Student: The target is a helix-turn-helix protein from Hyphomicrobiales, a fold best known for binding DNA.
Target sequence: MTTAAQLAQWRDKAGVTPVQMAAAMGISPAIYADLEAGTLPIEPIHGVAAKWALLRIAVETHDGEIAAMDTELLQLVLAASRLIGRLGDTCG
The binder is an antibody Fv, numbered straight along each chain.
Starting heavy and light chains: VH: EVQLVESGGGLVQPGGSLRLSCAASGFTVYSNKIHWVRQAPGKGLEWVASISPFLGFISYADSVKGRFTISADTSKNTAYLQMNSLRAEDTAVYYCARADPLDPPRGLYPDYWGQGTLVTVSS VL: DIQMTQSPSSLSASVGDRVTITCRASQSIKNKLAWYQQKPGKAPKLLIYSASSLQSGVPSRFSGSRSGTDFTLTISSLQPEDFATYYCQQYKSLTSTFGQGTKVEIK

Folding the sequences together gives this model.
């Protein structure tokens, strides 16, 4: 479960501003600020958006450690990458 | 072949506005990062702004925040730099350049540059 | 913002000389540093990426190295076509920055 403290930690470690994090999550800066401050409850959809944002930032900066900050995200990305790699195993 | 062509430069008075265009071919602006980098006459390179449309990021140098706006029209495969409240110190050749964050072997640094367009801010 | 302090601002050298240019980052940028060459009236040309990786088509007399936050571009034997201005660029941060430049002039 994603918490307000976790959001703040991820954003700080990712080296992005609240506005940039909000953009990567696909939400308004005002909503993001309330989530990080703990004044708006964090729902499962916000946790999913935050993990999506970590992946986008990792790609934008070529810093895989950002995506590895969350074990669930890392495992899902590795599994998906292996499955996608099977498409390349088909000759022609 | 990768190409970037800047246009829209010219002479403008202080306080005026210009919009620069960066027409891209050989790659999609949507899936790439476009930088604007400027160089004042006889001076060094200064990074100005960047946009990564697919990844959802826009960034500005402190010297232009609030005055310049970077954008992209993915249907025209073109990036733009809207420059407002222009000052004499904005006089420079403006380059656009590409980086491909989705192609890890090529990296995040500008690897293809346009020829530049001159912006002169003078009364 | 990450500041890149480049030195020297200019130098004079002869063909065949070994030339060394340095950049210091104000904080860790890992290997996210590029070196560019620029000749008058031309756009910059990428020489080195990831601190030490040579861009395709760049002569092997160019090399890059890193020690902590200090980065070095070396030209092992200067050629006539190497007289130009050189810039470092950090691309670790979303707000990229360039060094001030080093003009390499013929002695």
């Amino acid at each position: 479960m994603t918490t307000a403290a976790q959001l703040a930690q991820w954003r700080d470690k990712a080296g992005v501003t609240p506005v940039q994090m909000a953009a990567a999550m696909g939400i308004s800066p005002a909503i993001y600020a309330d989530l990080e401050a703990g004044t708006l409850p964090i729902e499962p959809i916000h946790g999913v958006a935050a993990k999506w944002a970590l992946l986008r930032i990792a790609v934008e900066t070529h810093d895989g450690e950002i995506a590895a900050m969350d074990t669930e995200l890392l495992q899902l990305v590795l599994a998906a990458s292996r499955l996608i790699g099977r498409l390349g195993d088909t000759c022609g | 072949e990768v190409q970037l062509v800047e246009s829209g430069g010219g002479l403008v008075q202080p306080g005026g506005s210009l919009r620069l265009s960066c027409a891209a071919s050989g790659f999609t602006v949507y899936s790439n990062k476009i930088h604007w980098v400027r160089q004042a006459p006889g001076k060094g390179l200064e990074w100005v702004a960047s946009i990564s449309p697919f990844l959802g990021f826009i960034s500005y140098a402190d010297s232009v925040k609030g005055r310049f706006t970077i954008s992209a029209d993915t249907s025209k495969n073109t990036a733009y730099l809207q420059m407002n409240s222009l000052r004499a110190e904005d006089t420079a050749v403006y380059y656009c350049a590409r980086a491909d964050p989705l192609d890890p072997p090529r990296g995040l640094y500008p690897d293809y540059w346009g020829q530049g367009t001159l912006v002169t801010v003078s009364s | 913002d990450i500041q890149m302090t480049q030195s020297p601002s200019s130098l004079s050298a002869s063909v065949g000389d070994r030339v060394t240019i340095t950049c210091r980052a104000s904080q860790s940028i890992k290997n996210k540093l590029a070196w560019y060459q620029q000749k008058p009236g031309k756009a910059p040309k990428l020489l080195i990426y990831s601190a030490s990786s040579l861009q395709s088509g760049v002569p092997s007399r160019f090399s890059g190295s890193r020690s902590g936050t200090d980065f070095t571009l070396t030209i092992s034997s200067l050629q006539p076509e190497d007289f130009a201005t050189y810039y470092c660029q950090q691309y670790k941060s979303l707000t990229s920055t360039f060094g001030q430049g080093t003009k390499v002039e013929i002695k």
How does it sit?

Tutor: First, a caution: every structure and outcome here is computed by a structure prediction model, and no experiment has checked any of it. In the model, the heavy chain does most of the work. Its K33 forms a salt bridge with target E60, and S52 hydrogen-bonds to E60 too. L55 and F57 lie against the helix residues around R56 and E60, while S59 hydrogen-bonds to Q20. Heavy P101 and L108 meet the loop at H62. On the light chain, K30 pairs with the acids D63 and E65, K32 reaches the backbone of H62, and L94 rests on E60.

Student: Trial 1 is L to Q at heavy position 108, where the leucine lies against target T61 and H62. Could you give me your predicted verdict: a help, a hindrance, or neither for binding the target?

Tutor: A hindrance, by the prediction, so the starting design remains the working design. The model doesn't settle on a placement for Q108, so there are no new contacts to read. A likely reason is that glutamine is polar where a greasy side chain had been covering T61 and H62.

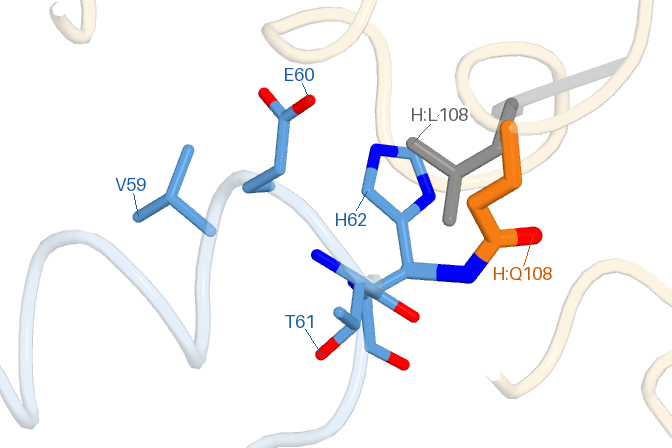
Heavy L108Q, with the old side chain in gray, the new one in orange and target residues V59, E60, T61 and H62 in blue. Throughout, dashed lines are the polar contacts of just the one model drawn; the text goes by what most predictions agree on, which may be fewer bonds.

Student: Trial 2 is S to K at heavy position 59. The serine hydrogen-bonds to target Q20. Up, down, or flat: how is this replacement predicted to affect binding?

Tutor: Down, and by a large margin in the prediction. The working design is unchanged. Again the model gives no trustworthy placement for the new residue. Lysine is much longer than serine and carries a charge, so it probably doesn't fit a spot that suits a small polar group.

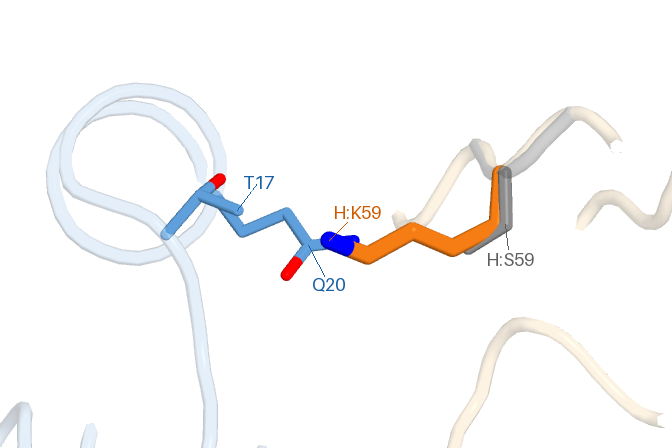
Heavy S59K laid onto the earlier design's pose, near target T17 and Q20.

Student: Trial 3 combines three heavy-chain replacements: F to L at position 54, L to D at 55 and D to F at 103. F54 holds R56 through its backbone, L55 covers R56, V59 and E60, and D103 only grazes H62. Is the set predicted to be neutral for binding?

Tutor: No, it's predicted to be strongly detrimental, and the working design stands. None of the three new residues gets a reliable placement. One suspect is D55, which would put a negative charge near the target's own acid, E60. Still, the three arrive together, so the blame can't be assigned.

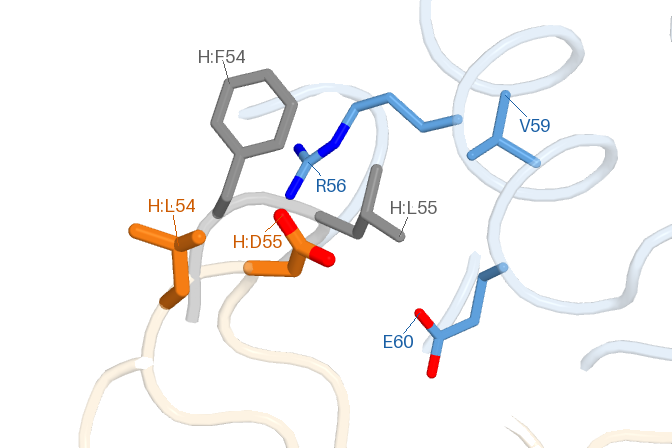
Heavy F54L and L55D, beside target R56, V59 and E60.

Student: Trial 4 pairs P to I at heavy position 101 with D to N at heavy 103. P101 makes a backbone hydrogen bond to H62, and D103 sits at the edge of that same residue. Does the pair make this a weaker binder, as predicted?

Tutor: No, a stronger one is predicted, so both replacements join the working design. I101 keeps the backbone bond to H62, while N103 has no lasting contact. Nearby, heavy P104 now rests on H62 and light L94 reaches T61, though heavy L55 loses its packing against R56. Removing D103's negative charge may help beside a target surface rich in acids, but the pair isn't separated.

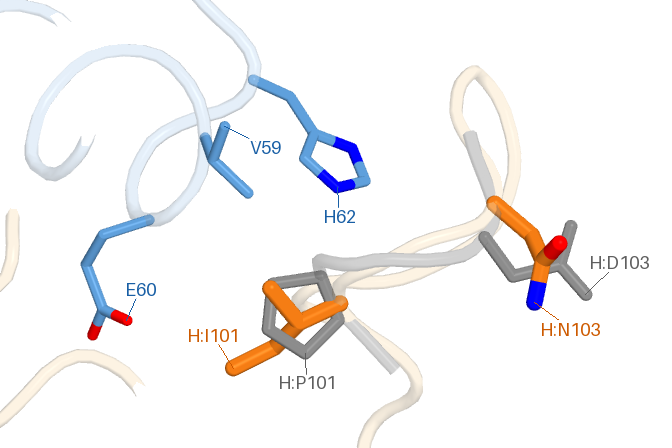
Heavy P101I and D103N, with target V59, E60 and H62.

Student: Trial 5 is L to A at heavy position 55 with F to L at heavy 57. L55 now bonds to R56 through its backbone and covers V59 and E60. F57 lies over A24, R56, I57 and E60. Is predicted binding strength sacrificed?

Tutor: No, strength is predicted to be preserved, roughly. With no gain, the working design keeps L55 and F57. A55 merely brushes R56, but L57 still covers A23, A24, R56 and E60. Perhaps that remaining greasy surface makes up for the smaller alanine.

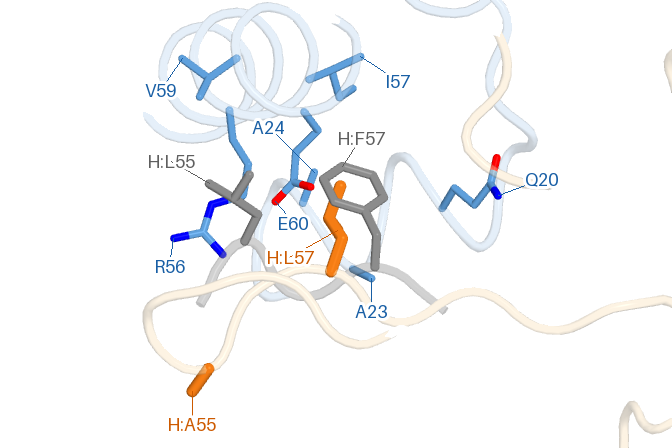
Heavy L55A and F57L, among target Q20, A23, A24, R56, I57, V59 and E60.

Student: Trial 6 has G to Q at heavy position 56, I to D at heavy 101 and L to P at light 94. G56 skims A23 and R56, I101 holds H62 by its backbone, and light L94 covers Q20, E60 and T61. Suppose all three were present. Would this be a poorer binder, by prediction?

Tutor: Yes, a poorer one is expected, and none of the three is kept. Q56 does gain a hydrogen bond to R56. Against that, D101 has no stable contact, P94 touches only T61, and two neighbors let go of H62: heavy P104 and light K32. An aspartate near E60 and D63 is a plausible problem, but the trial can't isolate it.

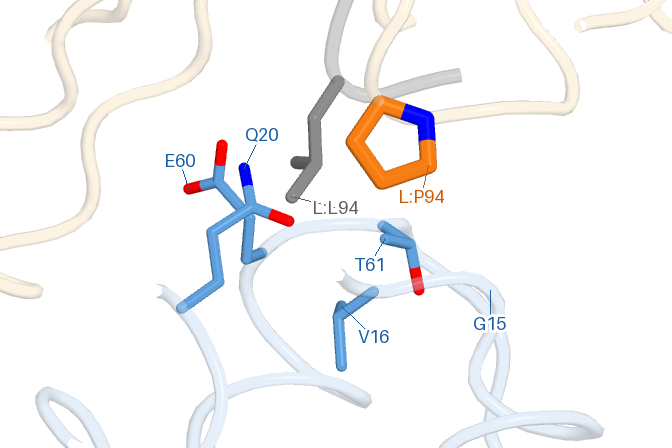
Light L94P, near target G15, V16, Q20, E60 and T61.

Student: Trial 7 is L to I at heavy position 55, with the leucine still bonded to R56 by its backbone and covering V59 and E60. What's the predicted verdict: a help, a hindrance, or neither?

Tutor: Neither, really; predicted binding is about the same, and leucine stays. I55 covers R56 and E60 but loses the backbone bond. Around it, heavy F57 gains V16 and drops R56, heavy S59 releases Q20, and light L94 leaves E60. The two side chains are alike in size and greasiness, which may be why the exchange costs so little.

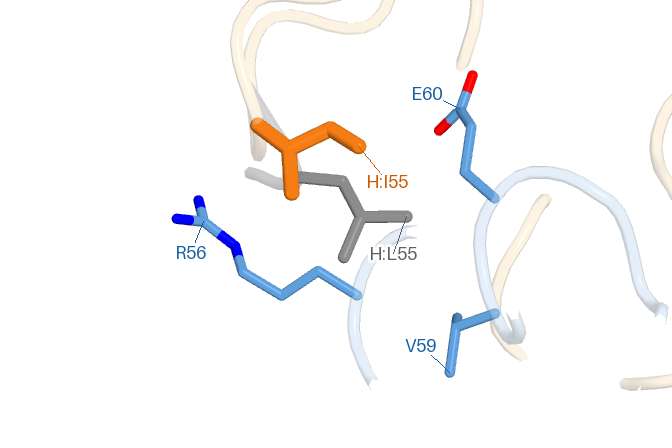
Heavy L55I, against target R56, V59 and E60.

Student: Trial 8 brings K to G at heavy position 33, I to N at heavy 58 and P to I at heavy 105. K33 has its salt bridge with E60, I58 just meets Q20, and P105 just meets H62. Up, down, or flat for predicted binding?

Tutor: Down, with a large predicted loss, so all three are dropped. The model places none of the new residues with confidence. Glycine has no side chain to answer E60's charge, which is the likeliest injury, though the other two replacements may contribute.

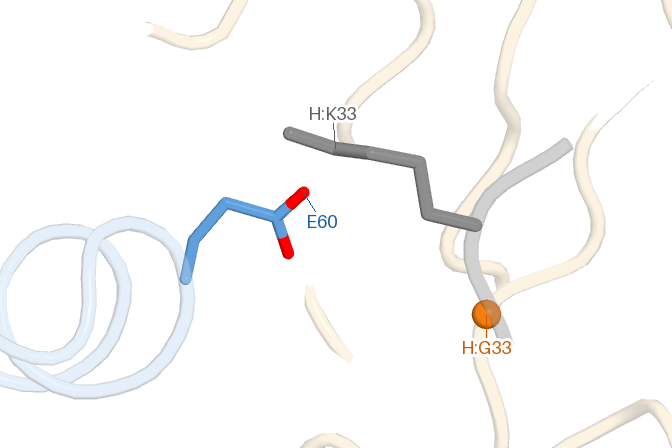
Heavy K33G, opposite target E60.

Student: Trial 9 is L to I at light position 94, where the leucine covers Q20, E60 and T61. Is that predicted to be a neutral change?

Tutor: No, it's predicted to be beneficial, and I94 enters the working design. It still covers E60 and T61 but gives up Q20. The contact list therefore doesn't explain the gain; at most, it shows that a branched greasy side chain is well tolerated here.

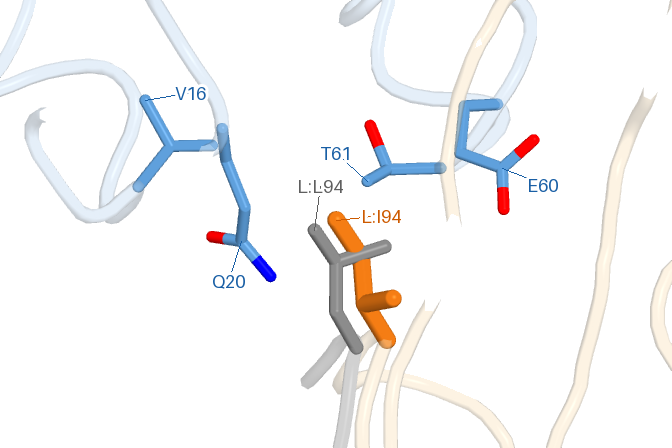
Light L94I, near target V16, Q20, E60 and T61.

Student: Trial 10 combines G to A at heavy position 56, L to F at heavy 102 and Y to L at light 91. G56 skims A23 and R56, L102 grazes V59, and Y91 has no steady contact with the target. Is the result predicted to be a weaker binder?

Tutor: No, a stronger one is predicted, and all three are carried forward. A56 now rests on A23 and F102 on V59, while L91 still touches nothing on the target. Heavy K33 also lies against E60, F57 reaches V16 and I101 covers H62, though L55 loses its backbone bond to R56. Extra greasy surface at 56 and 102 is a reasonable explanation, but no single replacement can claim the credit.

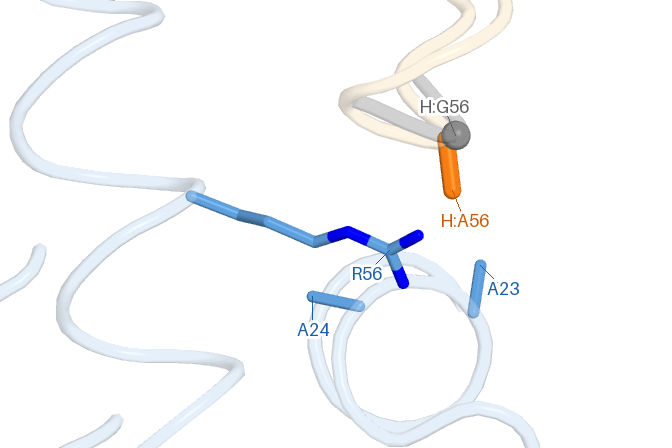
Heavy G56A, beside target A23, A24 and R56.

Student: Trial 11 is I to S at heavy position 101. The isoleucine covers E60 and H62 and bonds to H62 through its backbone. Does the replacement sacrifice predicted strength?

Tutor: Yes, some strength is predicted to be sacrificed, so I101 stays. S101 only skims V59, E60 and H62, the backbone bond is gone, and heavy F57 loses R56. Serine is probably too small and polar to replace isoleucine's cover.

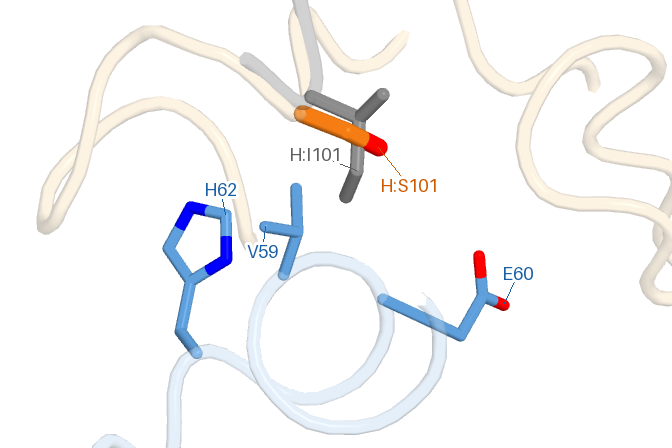
Heavy I101S, facing target V59, E60 and H62.

Student: Trial 12 is P to N at heavy position 105, where the proline only brushes H62. Suppose it were present. Would this become a poorer binder, by prediction?

Tutor: No, about as good as before, in the prediction, and the proline is kept. N105 has no steady contact. Heavy F57 also loses A24 and R56, and P104 loses H62, so the flat result isn't obvious from the contacts. Position 105 itself probably matters little because it gives so little to begin with.

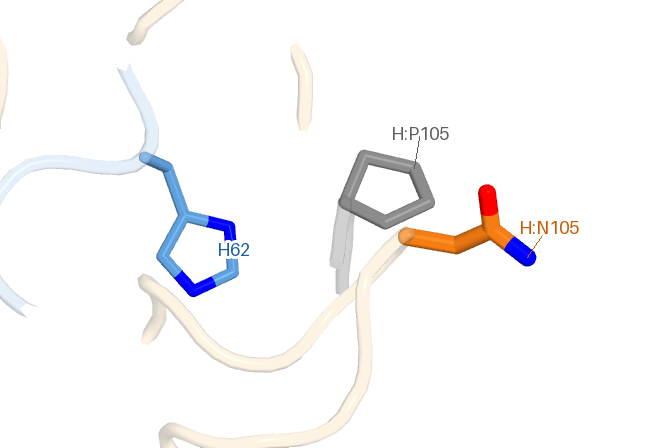
Heavy P105N, near target H62.

Student: Trial 13 is K to H at heavy position 33 with F to Y at heavy 54. K33 has its salt bridge to E60, and F54 lies on the target's W52 while its backbone bonds to R56. Help, hindrance, or neither, as predicted?

Tutor: A hindrance, and a large one by the prediction; neither is kept. H33 does hydrogen-bond to E60, both side chain and backbone, and Y54 lies on R56 without the old backbone bond. Heavy L55 swaps V59 for A24, F57 loses A24 and R56, and L108 gains a backbone bond to H62. Histidine is often uncharged, so it may answer E60 less well than lysine, but Y54 could share the blame.

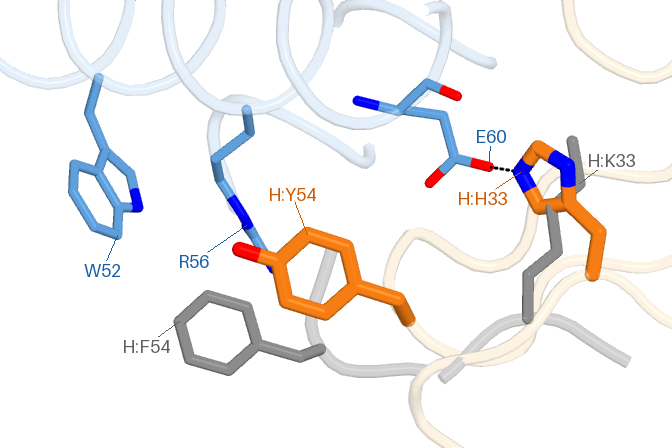
Heavy K33H and F54Y, with target W52, R56 and E60.

Student: Trial 14 is S to R at heavy position 52, where the serine hydrogen-bonds to E60. Up, down, or flat for predicted binding?

Tutor: Down, again with a large predicted loss, and S52 remains. On paper R52 looks attractive: it forms a salt bridge with E60, and light K92 gains one with D63. Yet heavy F54 loses its backbone bond to R56, and L55 lets go of V59 and E60. Arginine's bulk probably disturbs the neighbors more than its charge repays.

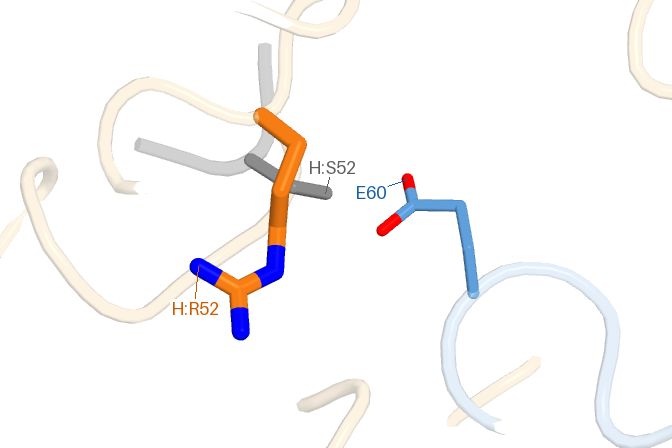
Heavy S52R, opposite target E60.

Student: Trial 15 is F to S at heavy position 54. The phenylalanine lies on target W52, and its backbone bonds to R56. Is this predicted to be neutral?

Tutor: No, it's predicted to be beneficial, and S54 joins the working design. The backbone bond to R56 survives, and heavy S59 regains its bond to Q20. On the other side, W52 is uncovered, heavy F57 loses A24 and R56, and light I94 loses T61. The contacts don't settle why this is better; the aromatic ring seems dispensable as long as the backbone bond holds.

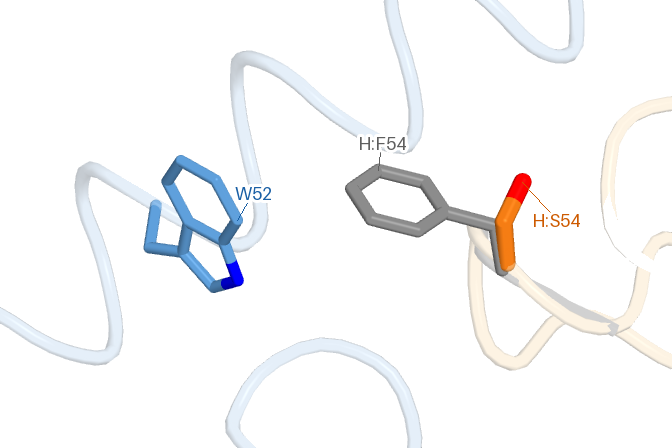
Heavy F54S, beside target W52.

Student: Trial 16 is A to G at heavy position 56 with N to D at light 31. A56 skims A23, A24 and R56, and N31 has no steady target contact. Is the pair predicted to make a weaker binder?

Tutor: Yes, weaker by the prediction, so A56 and N31 are retained. G56 still skims A23 and R56, and D31 touches nothing. Heavy L55 and F57 recover contacts with R56, and F57 with A24, but F57 loses V16, while I58 and S59 lose their bonds to Q20. D31 adds a negative charge facing an acidic target, and G56 gives up a methyl group; either could be responsible.

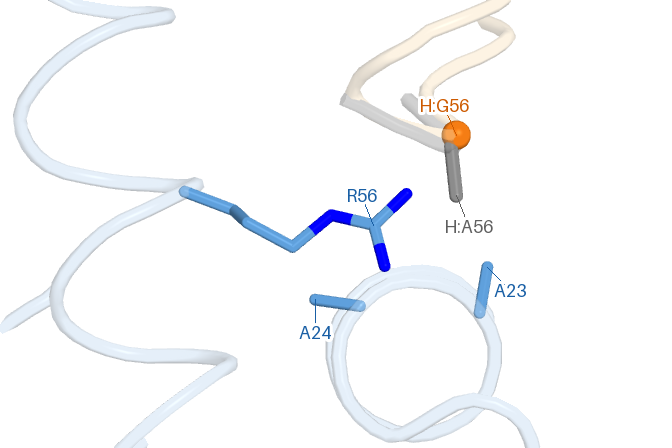
Heavy A56G, with target A23, A24 and R56.

Student: So which design finishes best?

Tutor: The working design from trial 15, predicted to be far better than the start. It carries heavy F54S, G56A, P101I, L102F and D103N, and light Y91L and L94I.
Final heavy and light chains: VH: EVQLVESGGGLVQPGGSLRLSCAASGFTVYSNKIHWVRQAPGKGLEWVASISPSLAFISYADSVKGRFTISADTSKNTAYLQMNSLRAEDTAVYYCARADIFNPPRGLYPDYWGQGTLVTVSS VL: DIQMTQSPSSLSASVGDRVTITCRASQSIKNKLAWYQQKPGKAPKLLIYSASSLQSGVPSRFSGSRSGTDFTLTISSLQPEDFATYYCQQLKSITSTFGQGTKVEIK

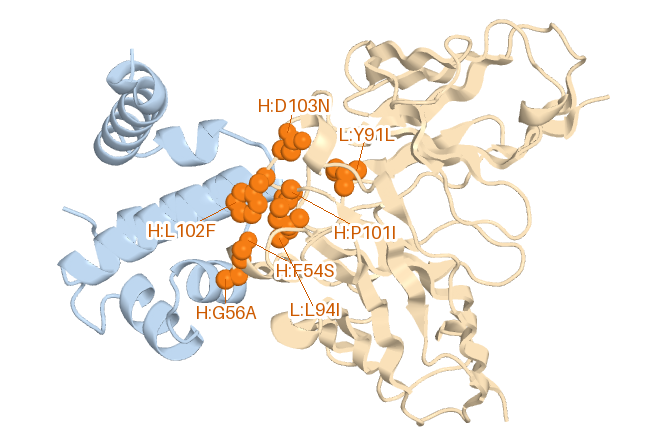
The whole final complex, target pale blue and binder pale orange, with the side chains that differ from the start as orange spheres.

Student: What does this target want from a binder?

Tutor: The predictions favor a positive charge opposite E60. Heavy K33 supplies it, and both trials that remove it fall far, though always with other replacements. Beside it, heavy S52 should stay small: arginine fails there even with a salt bridge. Heavy S59 also favors a small polar side chain, bonded to Q20.

Around these, the predictions favor greasy cover. Heavy 55 accepts leucine or isoleucine, and heavy 57 a large hydrophobic residue. Heavy 101 favors isoleucine over serine, over H62 and E60, and heavy 108 favors leucine over glutamine. Light 94 does best with isoleucine. Alanine at heavy 56 and phenylalanine at 102 look useful, but they arrive together. Heavy 54 can be a plain serine, holding R56 by its backbone.

Avoid adding acids near E60, D63 and E65. Every trial that does so is predicted to lose, though never with the acid alone. Light K30 and K32 are never replaced, but their modelled contacts with E65 and the loop backbone argue for keeping them. Finally, don't judge by contact lists alone: some replacements here gain attractive bonds and still lose predicted affinity.